Student: An arginine stands on one of the target's helices, near a histidine and a glutamate, at the site where our minibinder sits. The target is a cytidylate kinase-like family protein from Anaerobiospirillum.

Target sequence: MSNIVITISRQYGAAGREIAQKVAEKLGVNLYDRQLVHIAAAQLQIDQLDEAELLKLEKEVPPLGLNFTPFFSFGMRGEKPLNQQIFEAEAGVIARLARHESCVILGRCADFVLHNERNVLTVFIEASDKFRAERGVTSYQGKTLNDLKREDEKRALYYKHFTAQEFGDPLNYDLVVRSDKGTTDEIADSIVAYAKAFIK

Starting binder: MSERERRDEEEYDRITREIQRYNEKLVRGELSIEEARREAEELLRQLEELYRRTGDYAMKVLLKYKARSLRRWAREYIRRRRAAQ

Modelled complex:
Amino acid sequence: MSNIVITISRQYGAAGREIAQKVAEKLGVNLYDRQLVHIAAAQLQIDQLDEAELLKLEKEVPPLGLNFTPFFSFGMRGEKPLNQQIFEAEAGVIARLARHESCVILGRCADFVLHNERNVLTVFIEASDKFRAERGVTSYQGKTLNDLKREDEKRALYYKHFTAQEFGDPLNYDLVVRSDKGTTDEIADSIVAYAKAFIK
Amino acid sequence: MSERERRDEEEYDRITREIQRYNEKLVRGELSIEEARREAEELLRQLEELYRRTGDYAMKVLLKYKARSLRRWAREYIRRRRAAQ
Repeated sequence: MSNIVITISRQYGAAGREIAQKVAEKLGVNLYDRQLVHIAAAQLQIDQLDEAELLKLEKEVPPLGLNFTPFFSFGMRGEKPLNQQIFEAEAGVIARLARHESCVILGRCADFVLHNERNVLTVFIEASDKFRAERGVTSYQGKTLNDLKREDEKRALYYKHFTAQEFGDPLNYDLVVRSDKGTTDEIADSIVAYAKAFIK
Repeated sequence: MSERERRDEEEYDRITREIQRYNEKLVRGELSIEEARREAEELLRQLEELYRRTGDYAMKVLLKYKARSLRRWAREYIRRRRAAQ
């Protein structure tokens, strides 16, 4: 029996992490998210940096102008910038995970990395502005809807930088789900059922 | 890849499949509390043995996360089984 891999991308505030965790629990598999940056760092032998530093380096896009001087890029002899190296190492880890185990992978452009794999279901989770605003208060330490949309813009820039695609475009995903249309448990059940039918 | 690295990779895959089967038994409620504890302990021993043997830093990190996840699965299952008694 082939592995079942589910990638979950989501709007900020759409309960995507909670749903991903429940999908992993129902399947008896691991959920991978921030662990991927630590595995990538170990492969690059830079694992002395903490998670916050690694995530920051991964997401940095140098200001225009500084990108064109070799003295401001990591790897001064024309080597790729560090954020690109981290992304590529993460992509390798994602590909390895998909070959070796069933799992749920949250974010990290995993939908893009695994797009052509036959054992993979790619899912995008979105929700109404009202749902997301309510969660900003309860789950994100009082962040406003505008704060959450600003975080989405950061995700979209990261995604576009590495994939050249638009974050949340339905053409990028096998399944697009509204998290405000049921409980997280009901939505997780639906994703699991779809994955089992889709991945033969 | 060296022959030893290939053998470590095969062992990693085997342990991973065994953990998946264990978790499936937990999802289906098929294990007693004692069985759940015993099977988890054996799998953790195998993870630790491979952890100590492998020279692959990425595999070490993966093994650590698998052990942490396995402990969480077993503990949560046992907690739920006790609450249901």

Tutor: That is target Arg96, with His100 and Glu101. The binder faces the site with helices 1 and 3, and every edit is in the binder. All structures and binding effects here are computed estimates that only experiments could confirm.

Student: What does p.Tyr12Phe do?

Tutor: The prediction is essentially unchanged, so the start remains the running best. On helix 1, Tyr12 grazes target Arg96 and Glu101, while Phe grazes only Arg96. Binder Asp13 also loses its hydrogen bond to target His100. The hydroxyl seems dispensable in this setting.

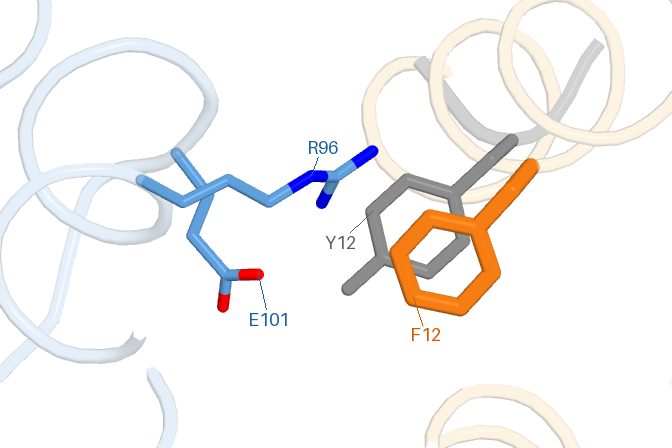
The p.Tyr12Phe edit near target Arg96 and Glu101, with the old side chain gray, the new one orange and target residues blue. The close-ups each come from a single predicted structure, whose polar contacts are dashed; only those that persist from model to model count as bonds in the text.

Student: And p.Glu24Lys, p.Asp56Val and p.Leu62Ala?

Tutor: This variant comes out far behind in the prediction, with no reliable pose. Binder Glu24 and loop residue Asp56 have little target contact, but Leu62 on helix 3 rests against target Ile39. Shortening it may remove hydrophobic support, though the edits cannot be separated.

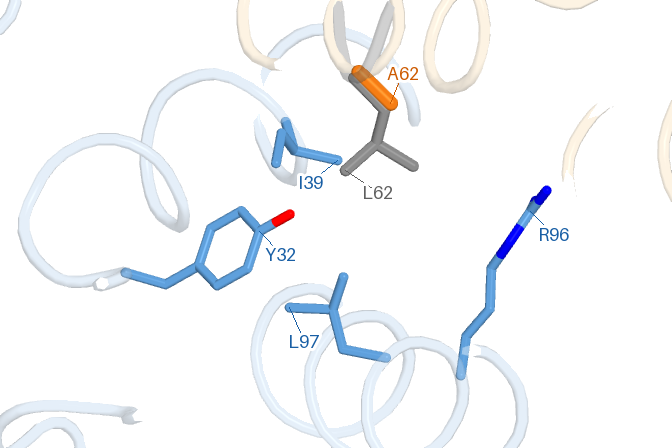
The p.Leu62Ala edit, laid onto the earlier pose, with target Tyr32, Ile39, Arg96 and Leu97.

Student: What about p.Tyr57Arg?

Tutor: It is expected to be a stronger binder and becomes the running best. On helix 3, Tyr57 lies against target Ala42. Arg keeps that contact, reaches target Gln45 and forms a salt bridge with Asp47. Its long chain and positive tip probably suit this acidic spot.

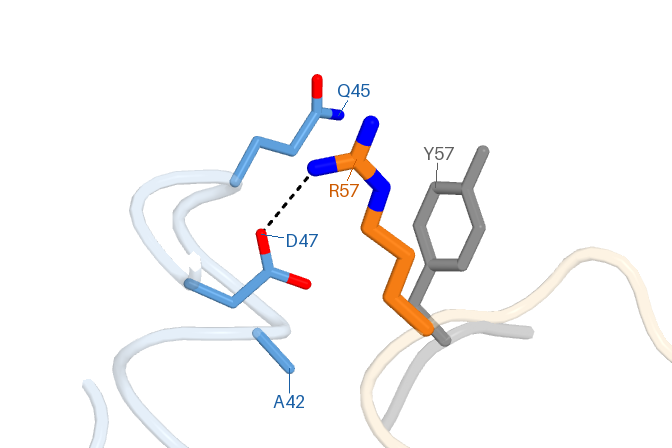
The p.Tyr57Arg edit with target Ala42, Gln45 and Asp47.

Student: How do p.Asp13His and p.Thr16His fare?

Tutor: The modelled interaction gets weaker. On helix 1, Asp13 pairs with target Arg96 and hydrogen-bonds to His100; His13 offers only a bond to the His100 backbone. His16 keeps threonine's contact with target Glu101 and adds a backbone bond to Ser102, while binder Gln20 loses its own. The new bonds may not repay the lost salt bridge.

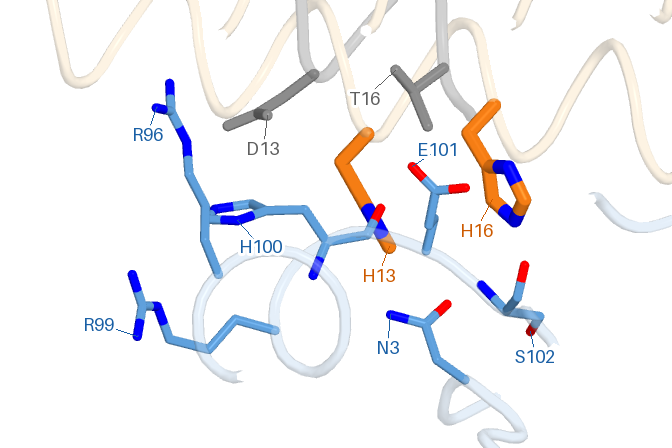
The p.Thr16His and p.Asp13His edits with target Arg96, His100, Glu101 and Ser102.

Student: What happens with p.Gln20Arg?

Tutor: It is inferior by the score. Gln20, on helix 1, bonds to the backbone of target Ser102, and Arg both bonds to and leans on that serine. Elsewhere, binder Asp56 gains a salt bridge to target Arg96, while binder Tyr12 leaves that arginine and binder Lys66 loses its bond to target Tyr32. These trades don't clearly explain the decline.

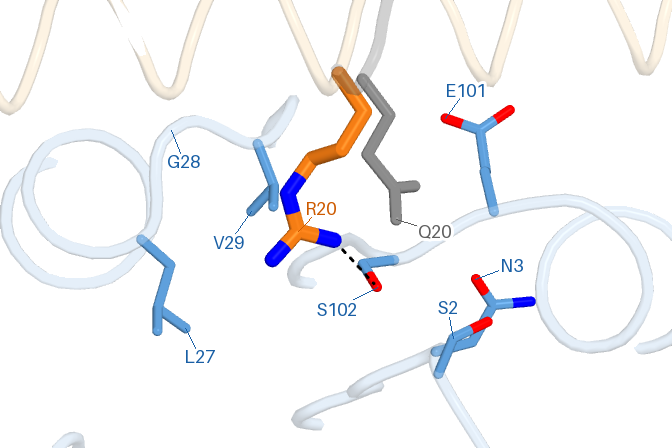
The p.Gln20Arg edit with target Asn3, Glu101 and Ser102.

Student: And p.Tyr12Phe with p.Gln20Glu and p.Val27Ser?

Tutor: A much weaker binder is expected. Glu20 keeps the backbone bond to target Ser102, but Phe12 loses tyrosine's contact with target Arg96, and Ser27 loses valine's light touch around target Gly28. Helix 3 also leaves target His38 and loses the Tyr32 bond. No single cause stands out.

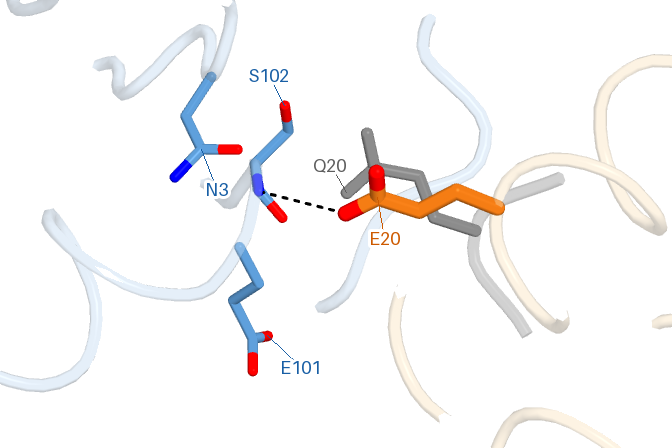
The p.Gln20Glu edit with target Asn3, Glu101 and Ser102.

Student: What of p.Glu9Arg and p.Trp73Tyr?

Tutor: The pair comes out ahead in the prediction, and both edits enter the running best. On helix 1, Arg9 gives up glutamate's salt bridge to target Arg96. On helix 3, Tyr73 covers target Glu25 and Gly28 as Trp does, and adds hydrogen bonds to the backbone of Ala24 and Val29. Those bonds plausibly drive the gain, but neither edit is isolated.

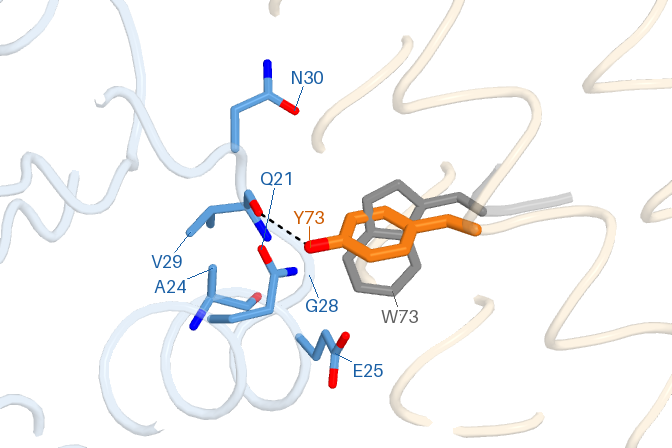
The p.Trp73Tyr edit with target Ala24, Glu25, Gly28 and Val29.

Student: How about p.Gln20Arg with p.Ala58Val?

Tutor: The prediction stays level, and neither is kept. Arg20 touches target Ser102 but drops glutamine's bond to Asn3. On helix 3, Ala58 meets target Gln43, whereas Val reaches Ala40, Leu44 and Arg96. Binder Leu62 leaves target Ile39, so gains and losses may cancel.

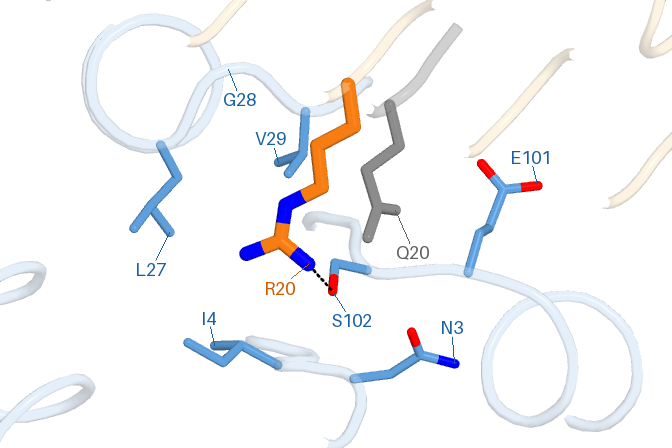
The p.Gln20Arg edit with target Asn3, Val29 and Ser102.

Student: And p.Ala58Val with p.Tyr65Glu and p.Ser69Thr?

Tutor: The modelled interaction gets stronger, and all three carry forward. Val58 again nestles against target Ala40, Leu44 and Arg96, a surface suited to a small hydrophobic branch. Further along helix 3, position 65 moves from target Gln35 to Tyr32 and Leu36, and position 69 trades a hydrogen bond to target Asn30 for packing against it. Binder Tyr12, Asp13 and Asp56 gain polar links to target Glu101, His100 and Arg96, respectively, though Asp13 loses its salt bridge and Gln20 its hydrogen bonds. The credit belongs to the combination.

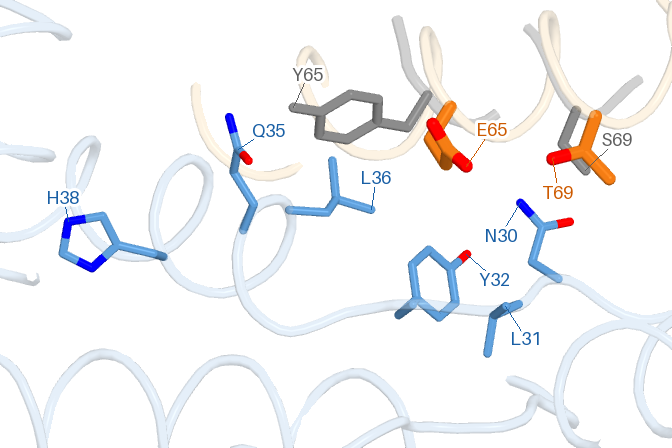
The p.Tyr65Glu and p.Ser69Thr edits with target Asn30, Tyr32, Gln35 and Leu36.

Student: What do p.Gln20Leu and p.Arg57Glu give?

Tutor: They come out behind in the prediction. Binder position 20 only brushes the target around Gly28 with either residue. Glu57 still lies against target Gln43 but loses the salt bridge to Asp47. Reversing the charge near that acid is the likelier cost.

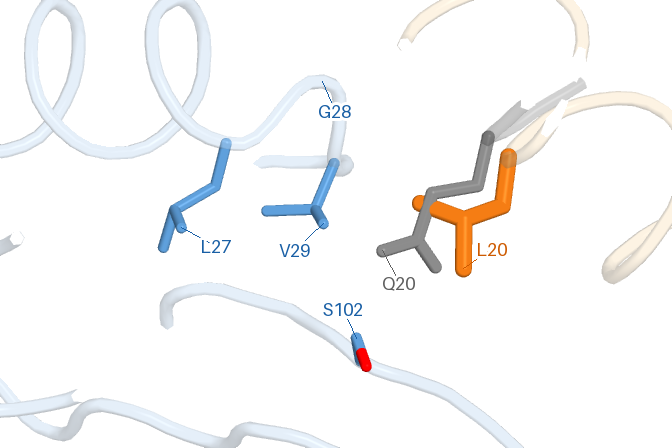
The p.Gln20Leu edit with target Leu27, Gly28, Val29 and Ser102.

Student: And p.Gln20Arg alone on this running best?

Tutor: It is about equal by the score and is not kept. Arg turns glutamine's glancing contact into a hydrogen bond and packing with target Ser102. An added contact need not bring a predicted gain.

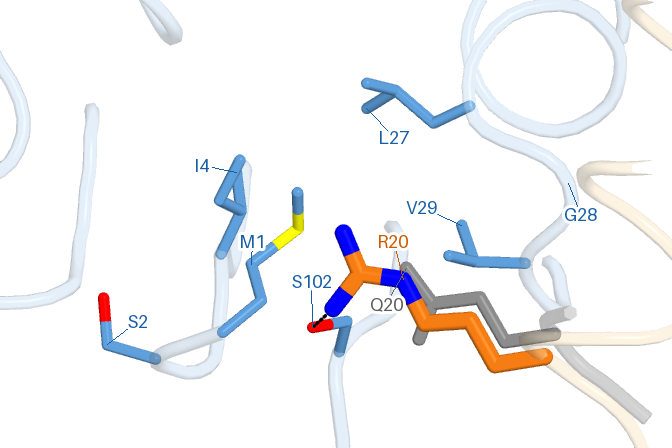
The p.Gln20Arg edit with target Gly28, Val29 and Ser102.

Student: What about p.Val58Ala and p.Lys66Ser?

Tutor: The modelled interaction gets far weaker, and the binder sits differently. Val58's contacts give way to Ala58 against target Asn30 and Tyr32. On helix 3, Lys66 bonds to target Tyr32 and pairs with Glu101, whereas Ser finds Gln43. Earlier designs tolerate Ala58, which casts suspicion on losing the lysine, or both together.

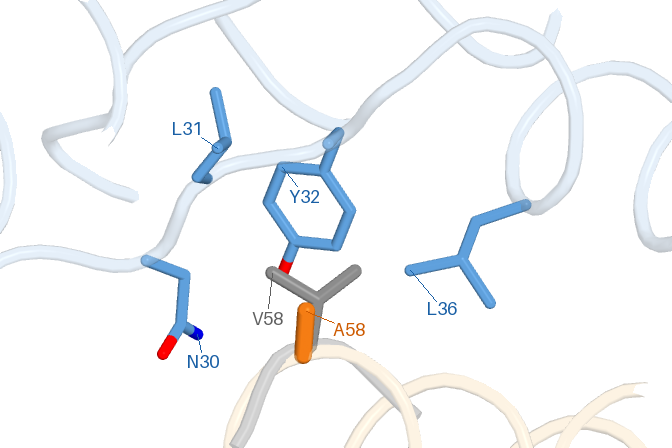
The p.Val58Ala edit, with the old binder laid onto the new pose, near target Asn30, Leu31, Tyr32 and Leu36.

Student: And p.Val61Ile, p.Glu65Lys and p.Lys66Ala?

Tutor: The variant is far inferior by the score, and no dependable pose emerges. The edits alter a stretch of helix 3 where Val61 meets target Ile39, Ala40 and Gln43, and Glu65 meets Tyr32 and Leu36. Ala66 cannot supply lysine's polar links, a possible common thread with the previous variant.

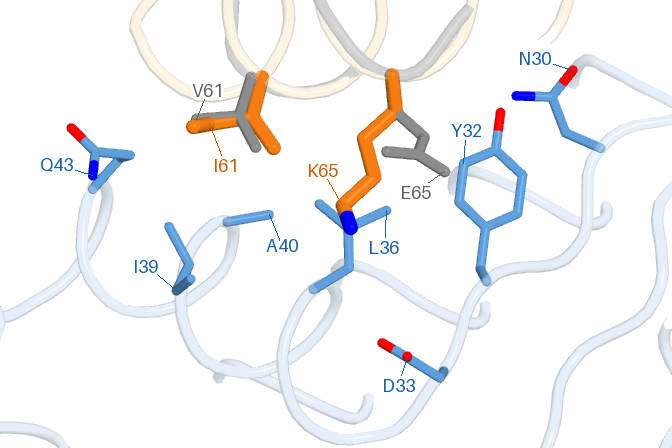
The p.Glu65Lys and p.Val61Ile edits, laid onto the earlier pose, with target Tyr32, Leu36, Ile39, Ala40 and Gln43.

Student: How do p.Val58Ile and p.Glu65Gln compare?

Tutor: They fall far behind in the prediction. Ile58 touches target Gln43 instead of Ala40, Leu44 and Arg96, while Gln65 keeps target Tyr32 but loses Leu36. New hydrogen bonds from binder Thr69 and Arg72 don't compensate. Isoleucine may be too bulky for valine's niche, though the lost charge could also matter.

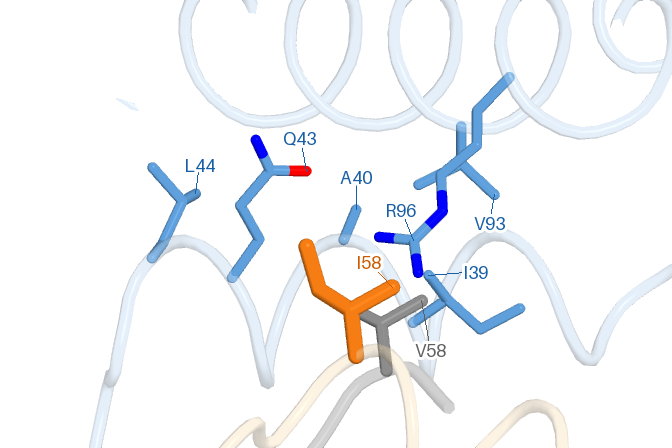
The p.Val58Ile edit with target Ala40, Gln43, Leu44 and Arg96.

Student: What about p.Arg9Lys, p.Gln20Met and p.Val61Met?

Tutor: This is expected to be a weaker binder. Lys9 avoids arginine's close approach to the like charge of target Arg96, and Met20, like Gln, scarcely reaches the target. Met61 keeps target Ile39 but exchanges Ala40 and Gln43 for His38, while binder Val58 loses target Leu44. The longer chain may unsettle the close fit of helix 3.

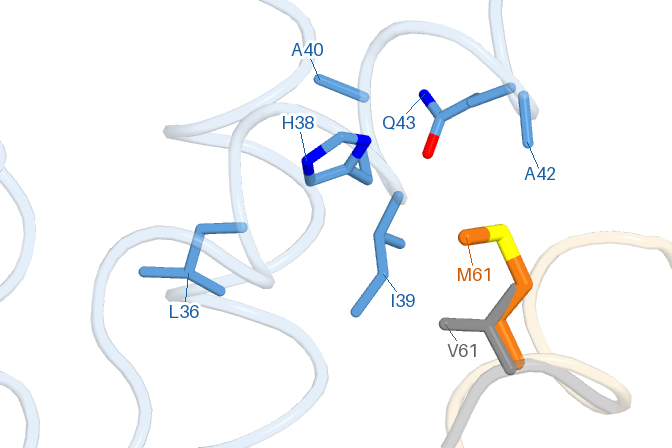
The p.Val61Met edit with target His38, Ile39, Ala40 and Gln43.

Student: And p.Arg57Phe with p.Tyr73Trp?

Tutor: The pair is greatly inferior by the score, without a trustworthy pose. Phe57 cannot form a salt bridge with target Asp47, and Trp73 lacks the hydroxyl of tyrosine, which here bonds to the backbone of target Glu25 and Val29. Yet the start holds a pose with Tyr57 and Trp73, so the size of the loss is not fully explained.

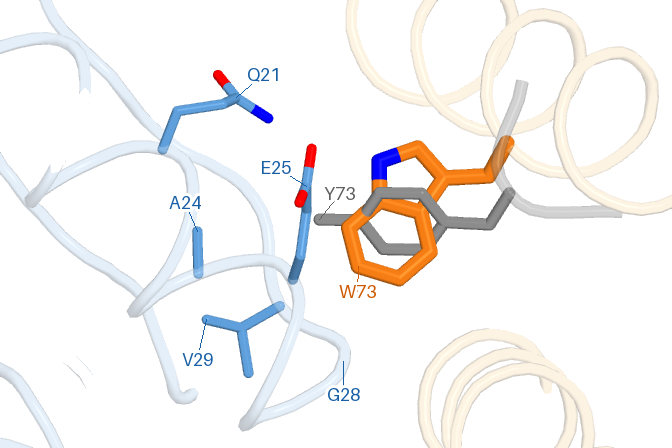
The p.Tyr73Trp edit with target Ala24, Glu25, Gly28 and Val29.

Student: What does p.Tyr73Val do?

Tutor: The modelled interaction gets weaker. Val makes no lasting target contact, giving up both the backbone bonds and the packing against target Glu25 and Gly28. This single edit supports tyrosine's value, probably through its reach and hydroxyl.

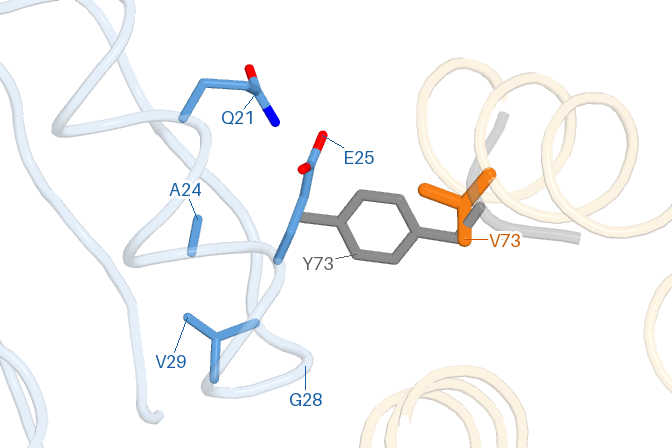
The p.Tyr73Val edit with target Ala24, Glu25, Gly28 and Val29.

Student: And p.Tyr12Arg with p.Met59Gln?

Tutor: The variant comes out behind in the prediction. Arg12 loses tyrosine's hydrogen bond to target Glu101 and finds no stable partner, despite its opposite charge. Position 59, on helix 3, merely skims target Arg96 either way, so the lost bond is the likelier cause.

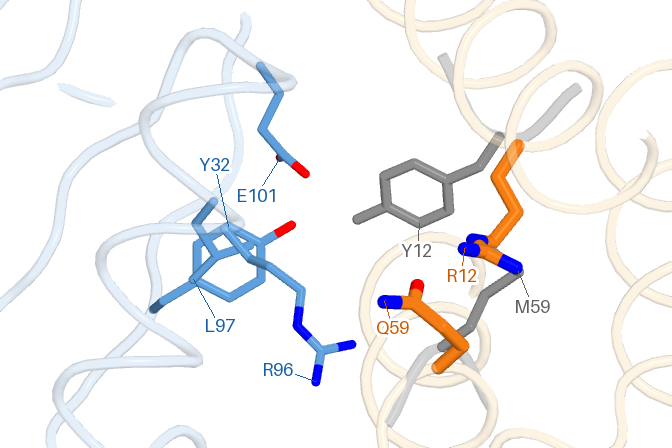
The p.Tyr12Arg and p.Met59Gln edits with target Tyr32, Arg96, Leu97 and Glu101.

Student: Which design is best overall?

Tutor: The one carrying p.Glu9Arg, p.Tyr57Arg, p.Ala58Val, p.Tyr65Glu, p.Ser69Thr and p.Trp73Tyr. It comes out far ahead of the start in the prediction, with a confidently modelled interface.

Final binder: MSERERRDREEYDRITREIQRYNEKLVRGELSIEEARREAEELLRQLEELYRRTGDRVMKVLLKEKARTLRRYAREYIRRRRAAQ

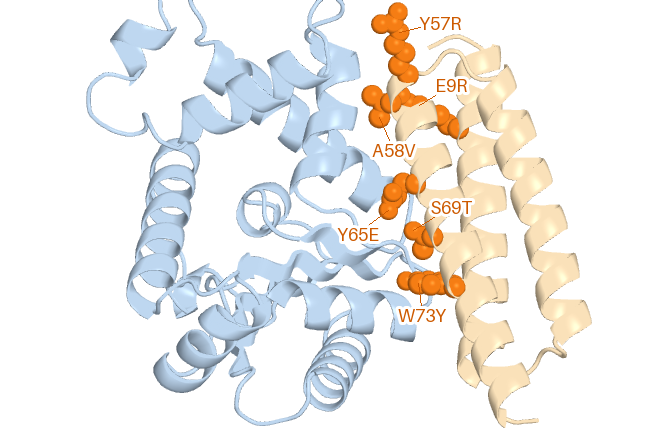
The whole final complex, with the target pale blue, the binder pale orange and side chains that differ from the start as orange spheres.

Student: So what does this target want from a binder?

Tutor: The predictions favor an interface carried mainly by helix 3. The clearest cases are a long positive side chain at binder position 57 for target Asp47, and tyrosine at 73 for the backbone around target Gly28.

Evidence from combined edits favors compact valines at binder positions 58 and 61 against target Ala40 and its neighbors, leucine at 62 by target Leu97, and lysine at 66 for target Tyr32 and Glu101. Binder Glu65 and Thr69 complete that face, while Tyr12, Asp13 and Asp56 supply polar partners for target Glu101, His100 and Arg96.

The predictions discourage bulkier residues at binder positions 58 and 61, short ones at 62, 66 and 73, and a negative charge at 57. No substitution tried at position 20 comes with a predicted gain, even when it adds contacts.